Nanobody design against an addiction module antitoxin

A tryptophan on one face of a helix was the most distinctive residue of this site, its broad indole ring set among polar and charged neighbours. The target was an addiction module antitoxin from Pseudomonadota, possibly a single domain of the protein, and the binder was a nanobody. All structures and binding outcomes described here came from computational prediction, not from measurement.

Target sequence: MLVEWRPEARADLWSILNYITDQNPMAAERLNQTIEAATTALPQHPYLYRFGQVSGTREMVVHPNYVVVYRVTDRIEIVNVLHARQQYP

Starting nanobody sequence: QVQLVESGGGLVQAGGSLRLACIASGRTSSIKTMAWFRQAPGKEREFVAAISWSGGFTYYGESVKGRFTISRDNAKNTVYLQMNRLKPEDTAVYFCAAARSAGYSALYPEGIDFWGQGTQVTVSS

The two are predicted to dock like this:
């Protein structure tokens, strides 16, 4: 089972890391590594995480402030990376 | 208060490579993101690639992903665009761009604070 990222999800991740790295480069790198590891592991536990707000998606909380939205089909599709429950536009 | 000067454009055959450079000068400490855009005749400016100044995180437009590489030399205040496996559809004026804002801003022309004058890249068939 492959893990594929939508372009929008890659843009989300870049935007988050670009914001964090301005103030704390080490935190940005740790978050990037955490998200990469968590998404790579998803095929081992595709249904472990709660249902998302969009039908057919699930939400994986990777950090208190960040959530990965994904879909399970014949592959894992990373749909978005979002701020959890706050001023995310 | 920030000046961006591009170099490295030119004529190249399809399948070839070019390396663009952009030297930033002036009050560069305010820059959060550097990017490249391009504009073909009669078309709107298209996002090509971006790099965060701190941490070096990169993002690429779908049409260039896997062929182009953006990088930065902090000591020289210079951003590069290595363009490989060039196609005729890559023909455009390439613009260096800089944004003071973090987040998505450098992915869109409206979020860019400083532009270079552009360098022509022409890819012949």

Residues were numbered sequentially along each chain, with no antibody numbering scheme. In the starting model, the target's Trp14 was surrounded by the binder's Thr33 from CDR1, Ala50, Phe57 and Tyr59 from CDR2, and Leu107 from CDR3. Toward one end of the site, the binder's Lys32 formed a salt bridge with the target's Asp22. Toward the other, the binder's Glu62 rested against the target's Pro7, and its Lys65 lay near the like charge of the target's Arg10. Each variant was made from the running best, initially the starting design, and compared with it.

Arginine in place of the binder's Tyr59 was predicted to be severely damaging. This CDR2 tyrosine had lain against the target's Arg10, Ala11 and Trp14, whereas the variant could not be placed reliably on the target, so its contacts were unknown. The mutation probably cost a flat aromatic surface and added positive charge where the target's Arg10 and the binder's Lys65 were already close. The starting design was retained.

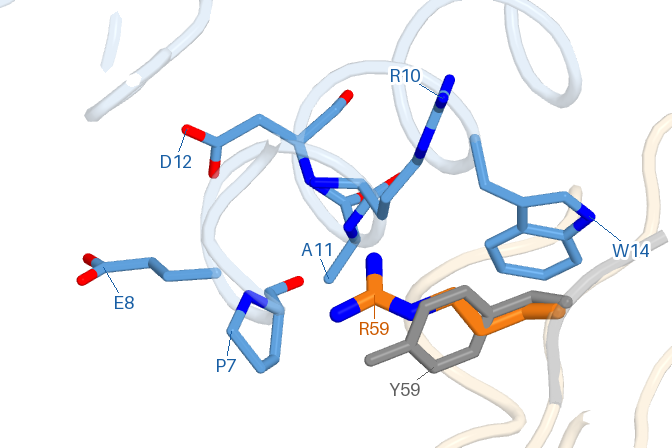
Arginine in place of Tyr59, laid onto the earlier design's pose near Arg10, Ala11 and Trp14, with the old side chain gray, the new one orange and the target's residues blue. Here and below, any dashes link polar atoms that lie close in one sampled model; the discussion ignores those that don't recur across predictions.

With arginine in place of Ser54 in the binder's CDR2, predicted binding was improved. Serine had confined its contacts and hydrogen bonds to the target's Thr21. Arginine kept the hydrogen bond from its own backbone to Thr21, reached on to the target's Asp22 and Pro25, and hydrogen-bonded to the backbone of Asp22. The binder's Ser52 also gained a hydrogen bond to the target's Asn18. A long side chain with a polar tip seemed to suit this end of the helix, although no salt bridge from the arginine was seen. This variant became the running best.

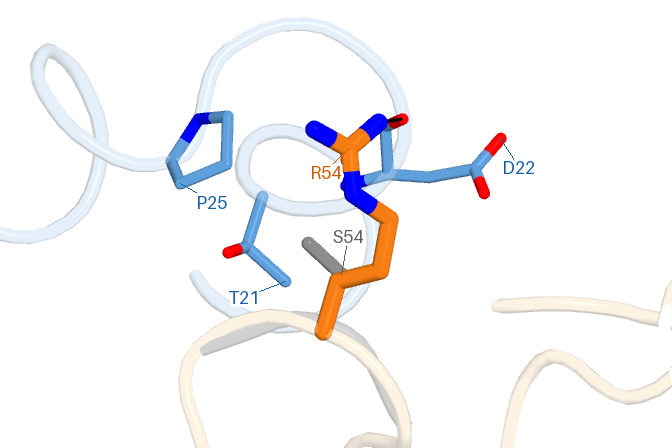
Arginine in place of Ser54, shown with the target's Thr21, Asp22 and Pro25.

Tyrosine in place of the binder's Phe57 was predicted to be tolerated, with no clear gain or loss. Both residues made a backbone hydrogen bond to the target's Trp14 and lay against its Leu17, Thr21, Ala28 and Asn32. Tyrosine added hydrogen bonds to the side chain and backbone of the target's Glu29. These may only have repaid the cost of taking the polar groups out of water, leaving the shared ring to do the useful work. Phenylalanine was kept.

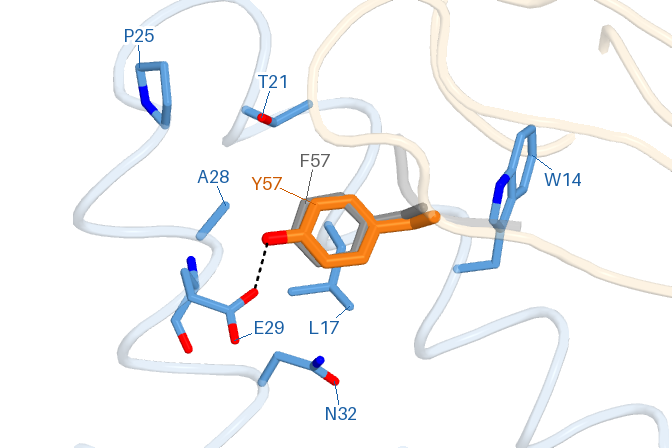
Tyrosine in place of Phe57, among the target's Trp14, Leu17, Thr21, Ala28, Glu29 and Asn32.

Glycine in place of the binder's Ser52 sharply reduced predicted binding. The serine had been hydrogen-bonded to the target's Asn18, and without it the model found no dependable arrangement of the two proteins. Glycine has no hydroxyl to offer an asparagine and allows more backbone motion, so it may have both removed an anchor and loosened CDR2. Serine stayed.

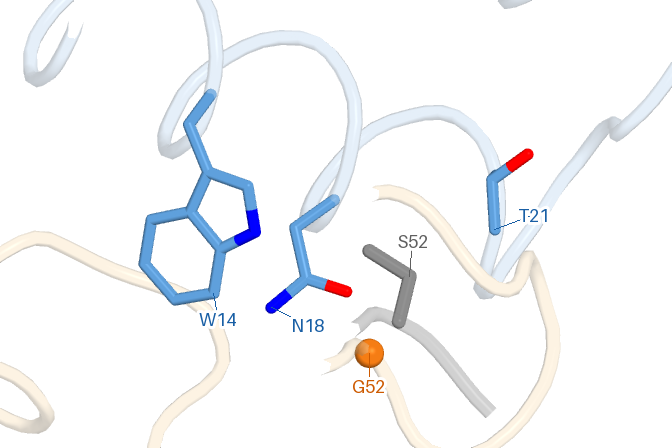
Glycine in place of Ser52, near the target's Trp14, Asn18 and Thr21.

Arginine in place of Tyr59, now tried in the binder carrying Arg54, was again predicted to be severely damaging. In this background the tyrosine hydrogen-bonded to the backbone of the target's Pro7 as well as covering Arg10, Ala11 and Trp14. The variant's position on the target was once more uncertain. The gain at the far end of the site evidently could not offset this mutation, which was discarded.

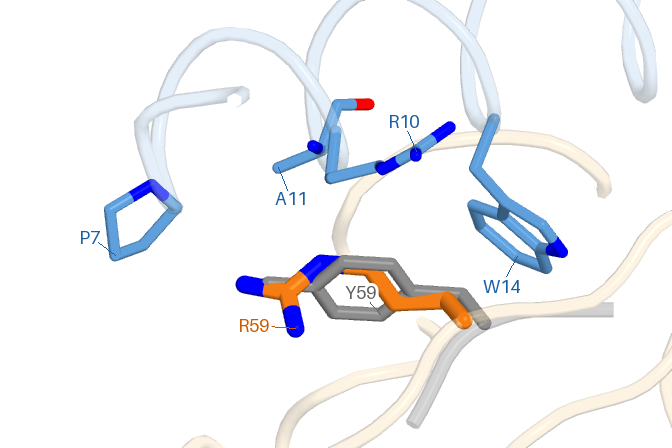
Arginine in place of Tyr59, shown with the target's Pro7, Arg10, Ala11 and Trp14.

Methionine in place of Tyr104 in the binder's CDR3 left predicted binding essentially unchanged. Tyrosine had touched the target's Ala11, Asp12 and Ser15, with a hydrogen bond to Asp12 and another from its backbone to Ser15. Methionine retained only the contact with Ala11 and Ser15. That so much could go without a penalty suggested that the ring and its hydrogen bonds contributed little on balance. The running best kept its tyrosine.

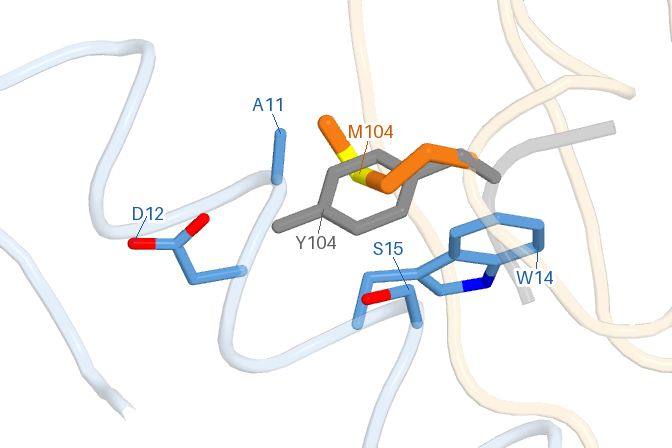
Methionine in place of Tyr104, beside the target's Ala11, Asp12 and Ser15.

Phenylalanine in place of the binder's Ala50 caused a large reduction in predicted binding. The alanine's methyl group, at the base of CDR2, had sat directly against the target's Trp14. The variant yielded no trustworthy complex, most likely because the added ring took up space that the indole needed. Alanine was retained.

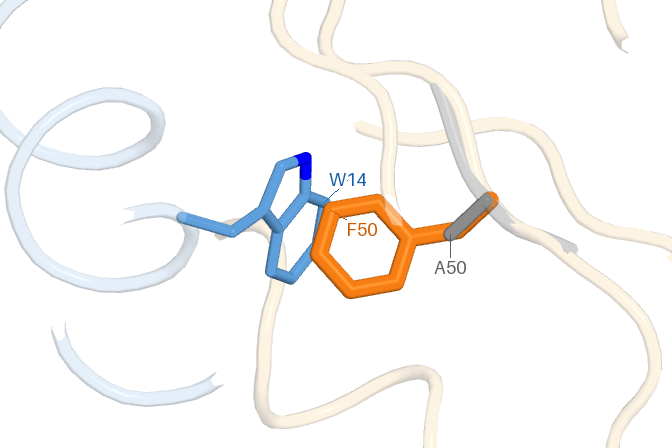
Phenylalanine in place of Ala50, laid onto the earlier design's pose next to the target's Trp14.

For glutamine in place of the binder's Arg54, predicted binding was reduced. Glutamine held on to the target's Thr21, including the backbone hydrogen bond, but lost arginine's contacts with Asp22 and Pro25. Elsewhere, the binder's Ser52 still touched the target's Asn18 but no longer hydrogen-bonded to it, and the binder's Tyr59 lost its bond to the target's Pro7 backbone. Polarity alone appeared insufficient without arginine's reach or charge, and the mutation was dropped.

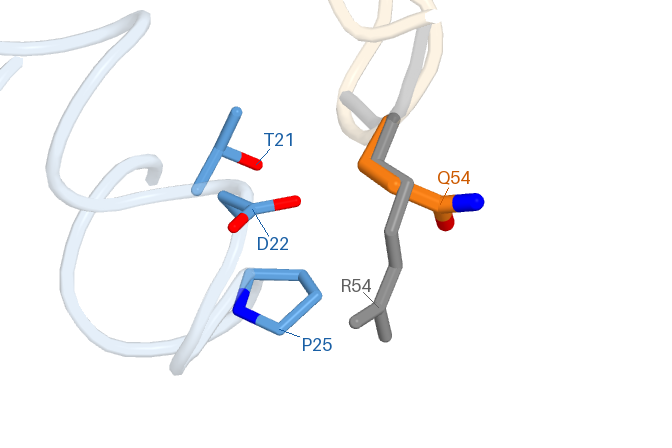
Glutamine in place of Arg54, shown with the target's Thr21, Asp22 and Pro25.

Leucine in place of the binder's Arg54 was predicted to be highly damaging. Arginine had spanned the target's Thr21, Asp22 and Pro25, while the leucine variant could not be positioned with any certainty. Serine, glutamine and arginine had all supported a defined complex, which suggested that a branched, purely nonpolar side chain was poorly matched to this polar end of the helix. Arg54 remained.

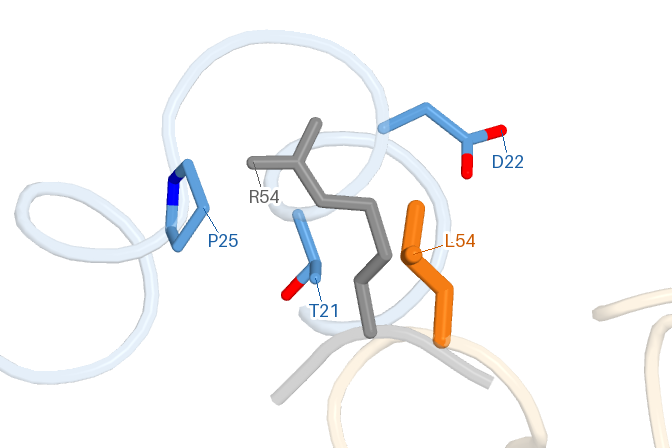
Leucine in place of Arg54, with the target's Thr21, Asp22 and Pro25 alongside.

Lysine in place of the binder's Tyr104 was predicted to be advantageous. It kept the contact with the target's Ala11, gave up Ser15, and replaced tyrosine's hydrogen bond to Asp12 with a salt bridge. Nearby, the backbone of the binder's Ala102 gained hydrogen bonds to the target's Ser15 and Asn18. The binder's Ser52 went from hydrogen bonding with Asn18 to simple contact, and Arg54 lost touch with the target's Pro25. Since neutral methionine had only matched tyrosine, the charge pairing and the accompanying fit of CDR3 were the likely sources of the gain. This variant, carrying Arg54 and Lys104, became the running best.

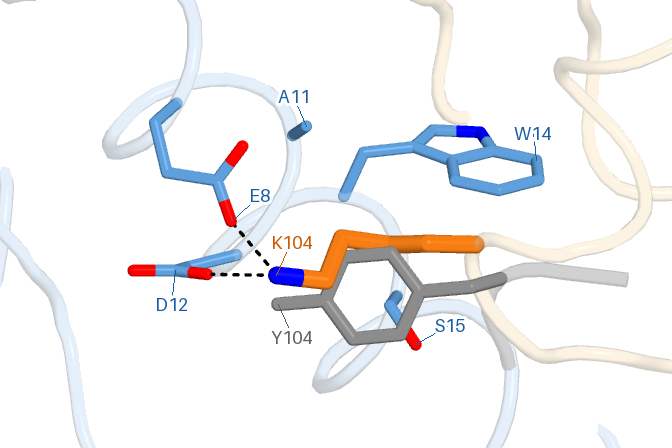
Lysine in place of Tyr104, shown with the target's Glu8, Ala11, Asp12 and Ser15.

Leucine in place of the binder's Ser52 greatly reduced predicted binding. Serine had fitted against the target's Asn18, and no credible bound arrangement emerged with leucine. Taken with the glycine result, this pointed to a need for a small polar side chain, with leucine probably too bulky and too nonpolar beside the asparagine. The mutation was not carried forward.

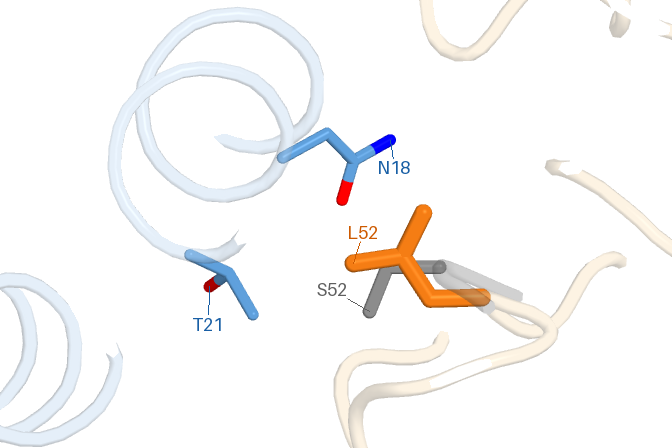
Leucine in place of Ser52, near the target's Asn18 and Thr21.

Predicted binding was reduced by isoleucine in place of the binder's Lys104. Isoleucine touched the target's Ala11 and Ser15, much as methionine had, but the salt bridge to Asp12 was gone, as was the hydrogen bond from the binder's Ala102 backbone to Ser15. This supported the inference that charge mattered more here than nonpolar contact. Lysine was kept.

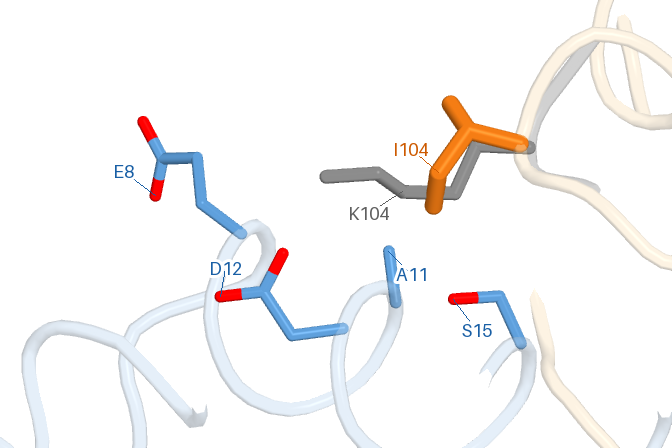
Isoleucine in place of Lys104, beside the target's Ala11, Asp12 and Ser15.

Arginine in place of Tyr59, in the binder carrying both Arg54 and Lys104, was predicted to be damaging, though less so than before. This time the complex was well defined. Arginine preserved the hydrogen bond to the target's Pro7 backbone and the contacts with Arg10 and Trp14, but lost Ala11. Lys104 may have helped hold the binder in position, while poorer coverage and the like charge of Arg10 plausibly still counted against the mutation. Tyrosine stayed.

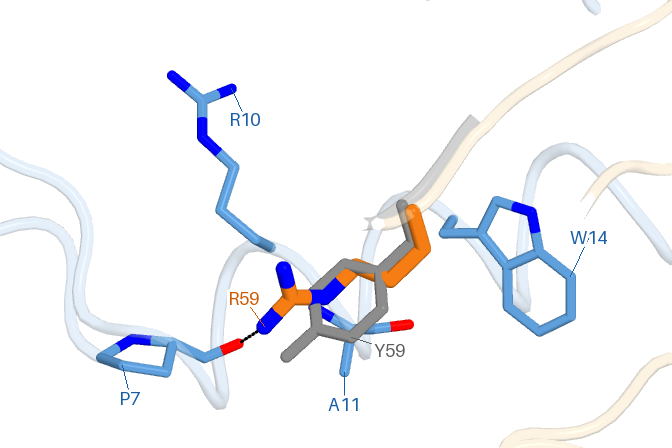
Arginine in place of Tyr59, alongside the target's Pro7, Arg10, Ala11 and Trp14.

Valine in place of Thr33 in the binder's CDR1 reduced predicted binding. Similar in shape to threonine, valine still touched the target's Trp14, but it had no hydroxyl to continue the hydrogen bond to Asn18. The binder's Ala102 also lost its backbone bond to the target's Ser15 and its contact with Tyr19, while Lys104 gained some contact with the target's Asp12. The hydroxyl therefore seemed important, perhaps for the seating of CDR3 as well. Threonine was retained.

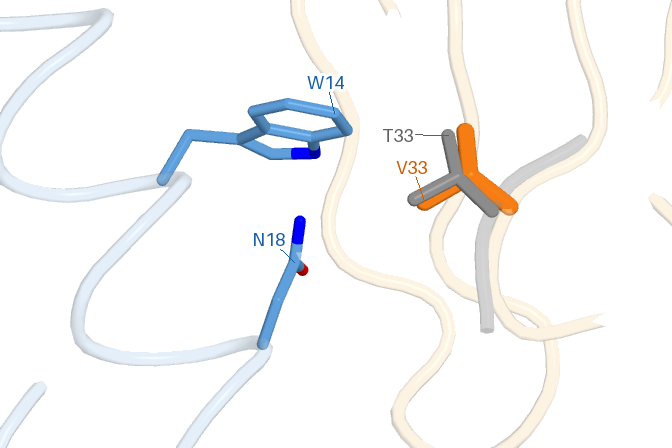
Valine in place of Thr33, shown with the target's Trp14 and Asn18.

Glycine in place of Ser52, repeated with Lys104 present in the binder, was predicted to be damaging, although more moderately than earlier. Serine had rested against the target's Asn18, whereas glycine only grazed Asn18 and Trp14, and the binder's Ala102 lost its backbone bond to the target's Ser15. Serine had no hydrogen bond to Asn18 in this background, so its value probably also lay in filling the space and steadying the loop. The running best was unaltered.

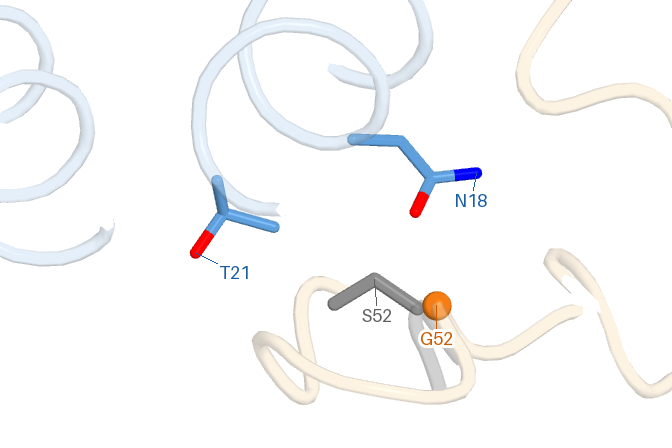
Glycine in place of Ser52, with the target's Asn18 and Thr21 nearby.

With glutamine in place of Thr58 in the binder's CDR2, predicted binding was effectively unchanged. Both residues made only glancing contact with the target's Trp14, so the position appeared to contribute little despite lying between Phe57 and Tyr59. The mutation was not adopted.

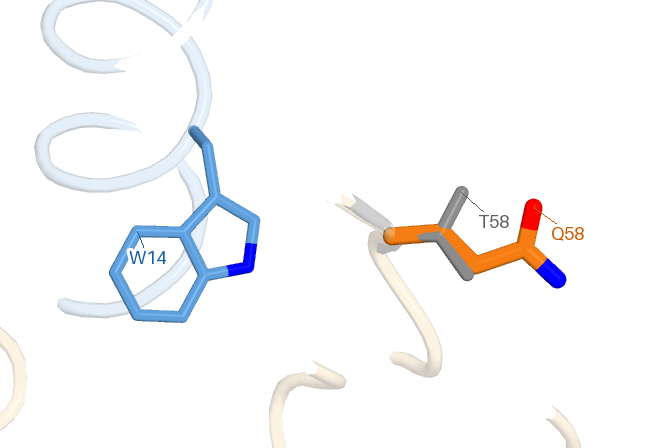
Glutamine in place of Thr58, near the target's Trp14.

The best design overall carried arginine in place of Ser54 and lysine in place of Tyr104. Its predicted binding was greatly improved over the starting design, and its interface was modelled with confidence. In that model Arg54 lay against the target's Thr21 and Asp22, without the hydrogen bonds seen earlier.

Final nanobody sequence: QVQLVESGGGLVQAGGSLRLACIASGRTSSIKTMAWFRQAPGKEREFVAAISWRGGFTYYGESVKGRFTISRDNAKNTVYLQMNRLKPEDTAVYFCAAARSAGKSALYPEGIDFWGQGTQVTVSS

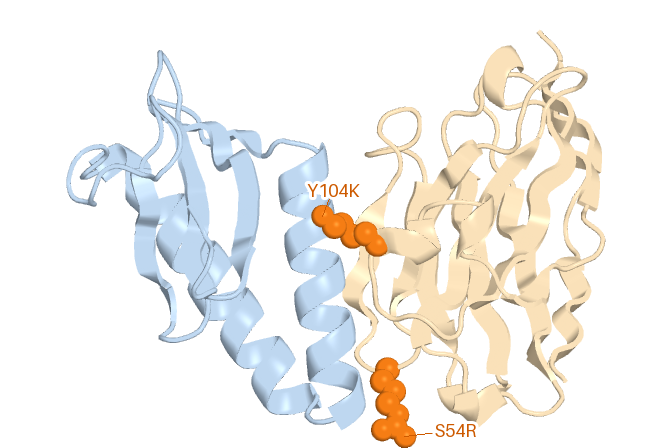
The whole final complex, with the target pale blue, the binder pale orange and the side chains that differ from the start shown as orange spheres.

The predictions favored a binder that enclosed the target's Trp14 without crowding it, using a small residue at binder position 50 and aromatic rings at 57 and 59. Either phenylalanine or tyrosine served at 57, and tyrosine was consistently preferred to arginine at 59. Beside the target's Asn18, they favored the small hydroxyl-bearing Thr33 and Ser52. They also favored long, positive side chains near the target's aspartates, with Lys104 pairing with Asp12 and Arg54 reaching Asp22. The binder's Lys32, Ala102 and Leu107 took part in the interface but were never varied, while position 58 accepted glutamine. The mutations to avoid, by these predictions, were a bulky ring at 50, glycine or leucine at 52, loss of the hydroxyl at 33, glutamine or especially leucine at 54, loss of the positive charge at 104, and arginine at 59 next to the target's Arg10.